Side-chain chemistry of a nanobody against a UspA domain protein

How does a binder grip both a helix with small and sulfur-bearing side chains and a loop that mixes greasy residues, charges and exposed backbone? This site on a UspA domain protein from Nakamurella poses that problem.

Target sequence: MNAGIVVGIEGTPAGRAALEWAMREGMLRGRPVTVVHACGQPFGREVRAMSDVEARRASACMLDAAVAEAERAVGGKPEIIERSRHGAAAKILLEEAQDAELLVLGRGHRLSVVDVVGQSVSAECVRHAPCPVVIIPGSAATSP

Starting nanobody: EVQLVESGGGLVQAGGSLRLSCVASGIDIGDHYLAWYRQPPGNERDWVATIVARATFYADSVKGRFTVSRDNAKNTLYLQMNSLEPEDTATYYCWDYMFDIWGQGTLVTVSS

Numbering is sequential along each chain, with no antibody scheme, and residues belong to the nanobody unless marked as the target's. Nothing here is measured in a laboratory: structures and outcomes alike are computed predictions. Each variant is made from, and compared with, the best design so far, called the incumbent.

Good or bad for binding: Tyr33Asn + Phe57Leu + Tyr97Arg + Asp100Thr? Bad, by prediction. In the starting design, Tyr33 rests on target Ala58, Phe57 on target Met50, Arg57 and Ala58, and Tyr97 on target Gly40, while Asp100 only grazes the surface. The variant cannot be placed reliably. Losing aromatic rings is a plausible cause, but no single substitution can be blamed.

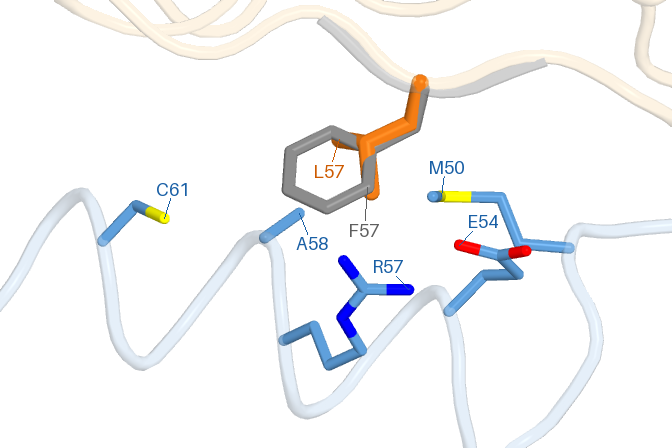
Phe57Leu overlaid on the earlier pose, with the old side chain gray, the new one orange, and target residues including Met50, Arg57 and Ala58 blue. The close-ups each come from a single predicted structure, whose polar contacts are dashed; only those that persist from model to model count as bonds in the text.

Can you tell whether Ala55Asn improves or worsens binding? It is predicted to worsen it. The methyl group of Ala55, in CDR2, sits against target Cys61, and with asparagine no dependable binding arrangement emerges. The larger, polar amide may fit poorly so close to the helix.

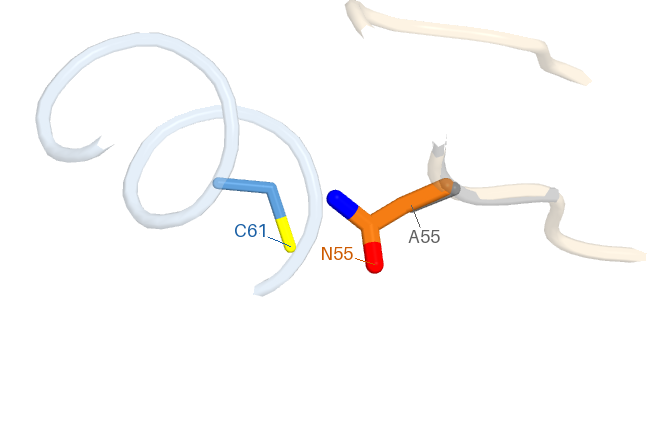
Ala55Asn beside target Cys61.

Is the Tyr33Arg + Ala55Ser variant a stronger binder? No, it is expected to be weaker. The old residues touch target Ala58 and Cys61, respectively, and the variant's position is uncertain. Trading a CDR1 ring for a flexible, charged chain may suit this nonpolar patch poorly, although the serine's effect is not separated here.

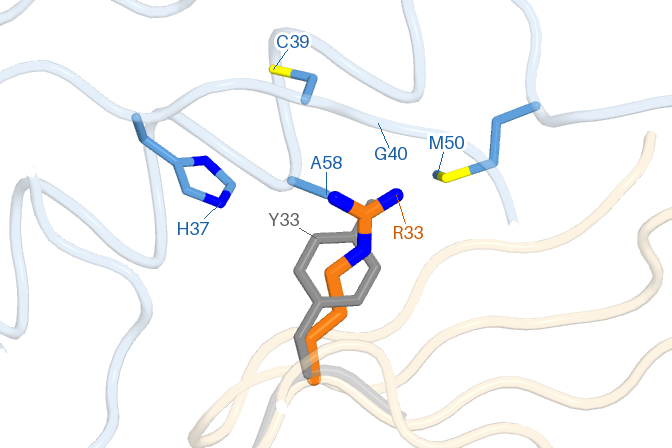
Tyr33Arg overlaid on the earlier pose, near target His37, Met50 and Ala58.

Good or bad for binding: Met98Gln + Phe99Tyr? Good, the prediction says, and this variant becomes the incumbent. In CDR3, Met98 lies against target Thr12, whereas Gln98 meets target Gly11. Phe99 has no consistent partner, but Tyr99 reaches target Pro13. An amide may suit the loop backbone, and aromatic rings often sit well on proline, so either substitution could contribute.

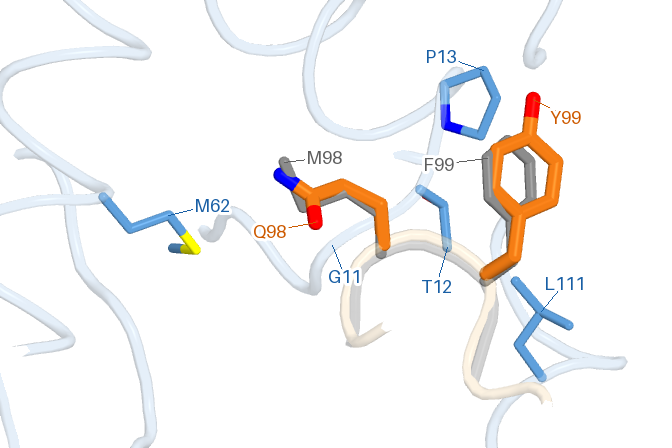
Met98Gln + Phe99Tyr near target Gly11, Thr12 and Pro13, with the old binder overlaid on the new pose.

Does Val52Gly improve or worsen binding? It worsens predicted binding greatly. Val52 in CDR2 nestles among target Ala58, Cys61 and Met62. Glycine has no side chain to fill that space, and the variant has no trustworthy placement, which suggests that valine is a hydrophobic anchor on the helix.

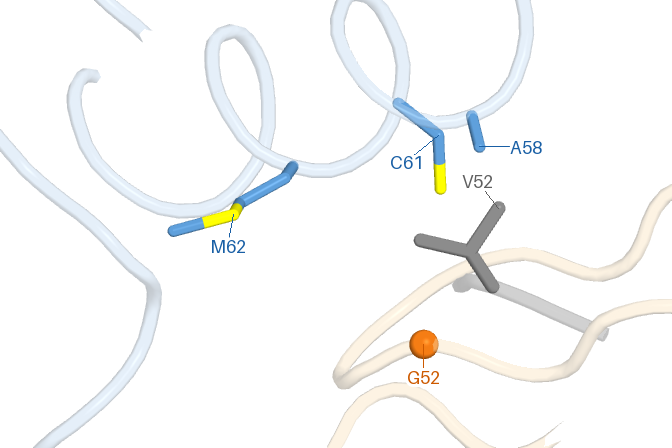
Val52Gly facing target Ala58, Cys61 and Met62.

Is the Tyr33Trp variant a stronger binder? Yes, it is predicted to be much stronger, and it takes over as incumbent. Tryptophan keeps tyrosine's contacts with target Ala58 and Met62 and adds target Ser59. Nearby, Thr50 gains target Met50, while Phe57 loses target Cys61. The broader indole probably covers the helix more fully where small side chains leave room.

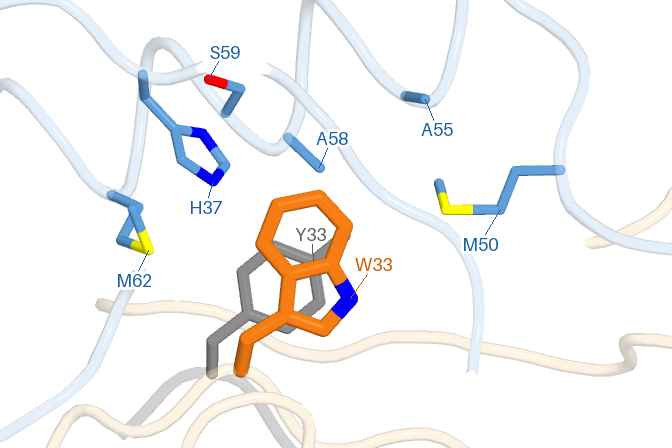
Tyr33Trp against target Ala58, Ser59 and Met62.

Good or bad for binding: Arg54Ser + Asp100Asn? Very bad, as modelled. Asp100 leans on target Phe43 and hydrogen-bonds to its backbone, but Asn100 holds no lasting contact. The nanobody shifts, and framework Asp46 parts from target Arg48. Neither arginine nor serine at position 54 steadily touches the target, so the contacts leave its role unexplained.

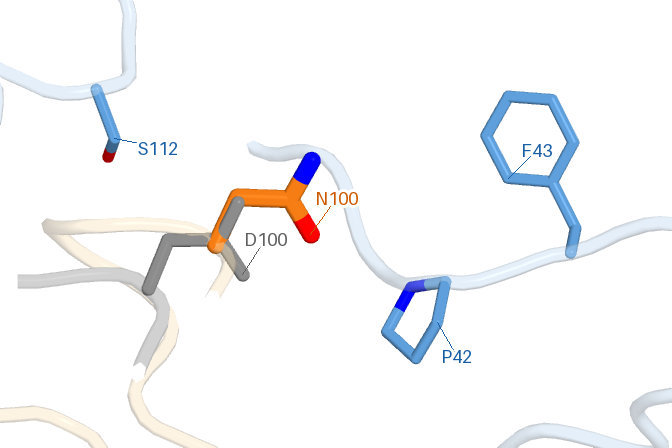
Asp100Asn near target Pro42, Phe43 and Ser112.

Can you tell whether Asp100Asn alone improves or worsens binding? Neither; it looks neutral in the prediction, and the incumbent stays. Asn100 gives up the hydrogen bond and merely brushes target Phe43 and Val113. Perhaps in compensation, framework Arg45 gains a backbone hydrogen bond with target Glu46 and escapes the like charge of target Arg45. The previous large loss therefore seems to involve Arg54Ser, alone or in combination.

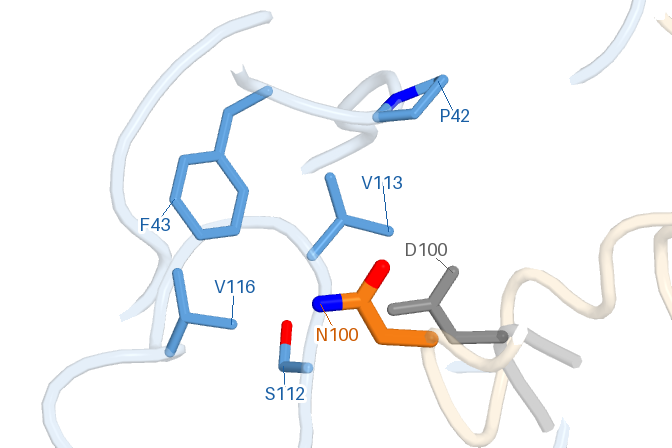
Asp100Asn near target Phe43, Val113 and Val116.

Is the Asp31Gly + Arg54Ser + Ala55Ser + Asp100Asn variant a stronger binder? Yes, it is computed to be stronger, and all four substitutions pass into the incumbent. Positions 31 and 54 lack steady target contacts before and after. Ser55 keeps alanine's contact with target Cys61, and position 100 moves from target Phe43 to target Pro42. Elsewhere, Trp33 gains target Ala55, Tyr37 gains target Ala49, and Glu44 gains target Glu46. The previously damaging pair is included, so Gly31, Ser55 or both apparently change its effect, in a way the contacts do not reveal.

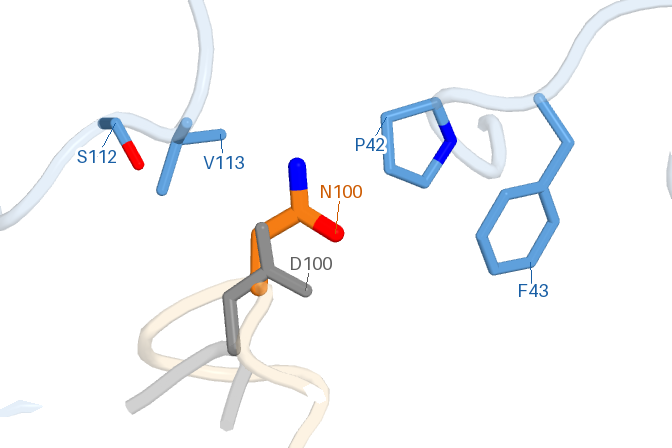
Asp100Asn beside target Pro42 and Phe43.

Good or bad for binding: Asn100Ile? The prediction is very bad. Isoleucine leaves target Pro42 for target Gly40 and Ser112. Some neighbors gain contacts, but Trp95 loses target Phe43, and Tyr97 loses its hydrogen bond and packing with target His37. The branched, greasy side chain seems to rearrange CDR3 at the expense of more useful interactions.

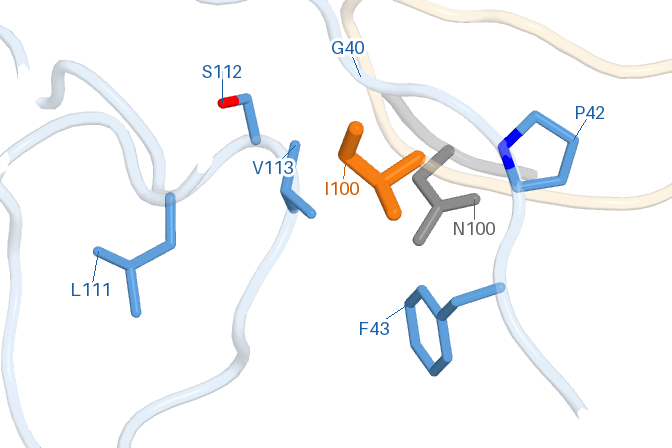
Asn100Ile among target Gly40, Pro42, Phe43 and Ser112.

Does Trp33Tyr + Val52Leu + Phe57Met + Asn100Ser improve or worsen binding? It is expected to worsen it sharply. Trp33, Val52 and Phe57 converge on target Ala58, and Asn100 touches target Pro42, whereas the variant yields no credible complex. Undoing the favorable tryptophan probably contributes, and reshaping its neighbors may further spoil the fit, but these effects cannot be separated.

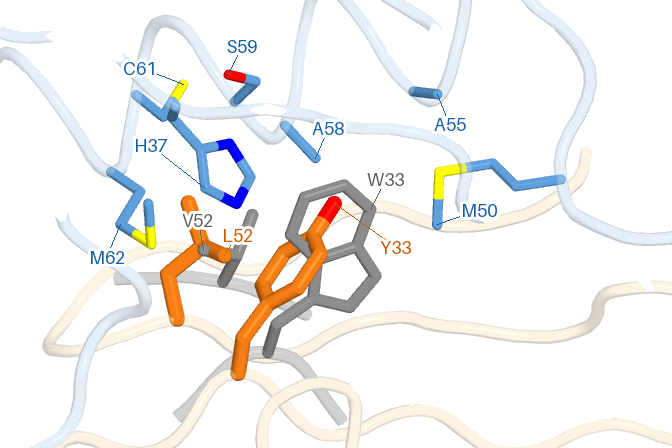
Trp33Tyr + Val52Leu around target Met50, Ala58 and Met62.

Is the Tyr97Leu variant a stronger binder? No, its predicted binding is far weaker. Tyr97 lies against target His37 and hydrogen-bonds both to that residue and to the backbone of target Ala38. Leucine, with neither ring nor hydroxyl, finds no stable partner. The nanobody moves, losing framework contacts with target Glu46 and Glu54, so the tyrosine likely helps set the overall orientation.

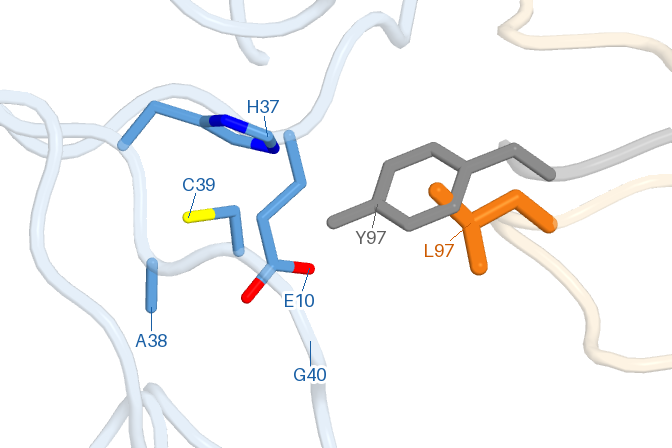
Tyr97Leu beside target His37 and Ala38.

Good or bad for binding: Gly30Ser + Gln98Asn? Neither good nor bad, by prediction, so the incumbent is kept. Position 30 has no steady contact with either residue. Gln98 touches target Gly11 and Thr12, while the shorter Asn98 keeps only the glycine and hydrogen-bonds to its backbone. Tyr37 also picks up target Phe43. The gains and the loss may roughly cancel.

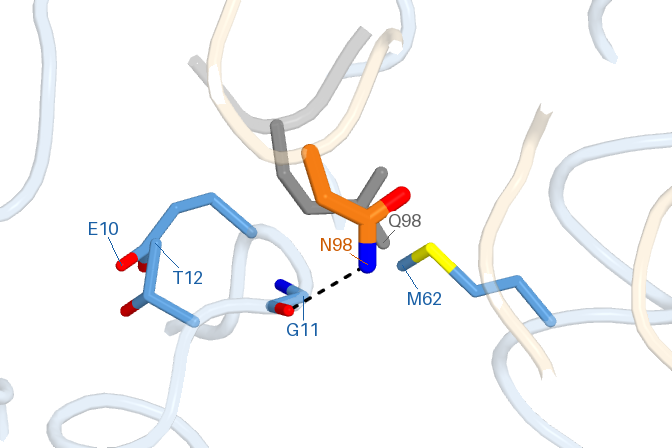
Gln98Asn near target Gly11 and Thr12.

Can you tell whether Phe57Asp + Asn100Val improves or worsens binding? It worsens modelled binding severely, leaving the nanobody's placement unresolved. Aspartate puts a charge where a ring covers target Met50, Arg57 and Ala58, and any attraction to that arginine appears insufficient. Valine replaces the amide beside target Pro42 with a branched group resembling isoleucine. Either could be responsible.

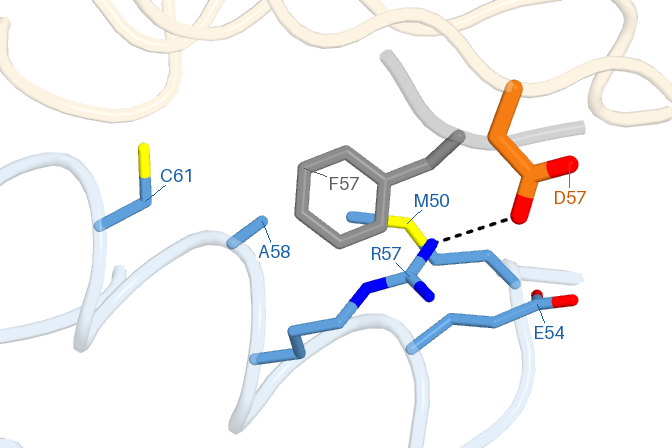
Phe57Asp near target Met50, Glu54, Arg57 and Ala58.

Is the Ser55Arg variant a stronger binder? No, it is predicted to be much weaker. Arginine still touches target Cys61, but across the interface Trp95 and Trp102 lose target Phe43, and Trp102 replaces Asn100 against target Pro42. Framework Arg45 again approaches target Arg45. A long, positive side chain near target Arg57 may nudge the nanobody out of its best fit.

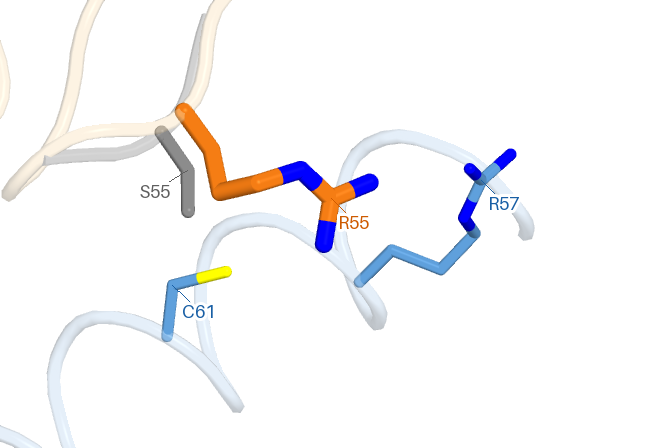
Ser55Arg beside target Arg57 and Cys61.

The best design overall carries Asp31Gly + Tyr33Trp + Arg54Ser + Ala55Ser + Met98Gln + Phe99Tyr + Asp100Asn. It is predicted to bind far better than the start, with a confidently modelled interface.

Final nanobody: EVQLVESGGGLVQAGGSLRLSCVASGIDIGGHWLAWYRQPPGNERDWVATIVASSTFYADSVKGRFTVSRDNAKNTLYLQMNSLEPEDTATYYCWDYQYNIWGQGTLVTVSS

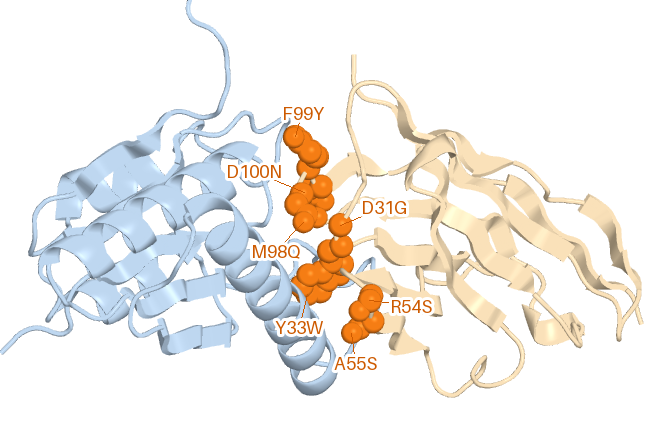
The final complex, with the target pale blue, the nanobody pale orange, and side chains that differ from the start as orange spheres.

On the target helix, the predictions favor a broad tryptophan at nanobody position 33, a compact valine at 52 and a small alanine or serine at 55. Phe57 also appears worth keeping, though it is never changed alone. In CDR3 they favor Tyr97, whose ring and hydroxyl suit target His37 and Ala38, an amide at 98 together with Tyr99, and asparagine or aspartate at 100. Although untested by substitution, Trp95 and Trp102 cover target Phe43, while Arg45 and Trp47 pair with the backbone of the same target loop.

The predictions argue against stripping rings or hydrophobic bulk from the helix contacts, removing Tyr97, enlarging position 55, or placing a branched hydrophobic residue at 100. They also favor judging substitutions in combination, since even a position without steady contacts, such as 54, can matter differently as the rest of the binder changes.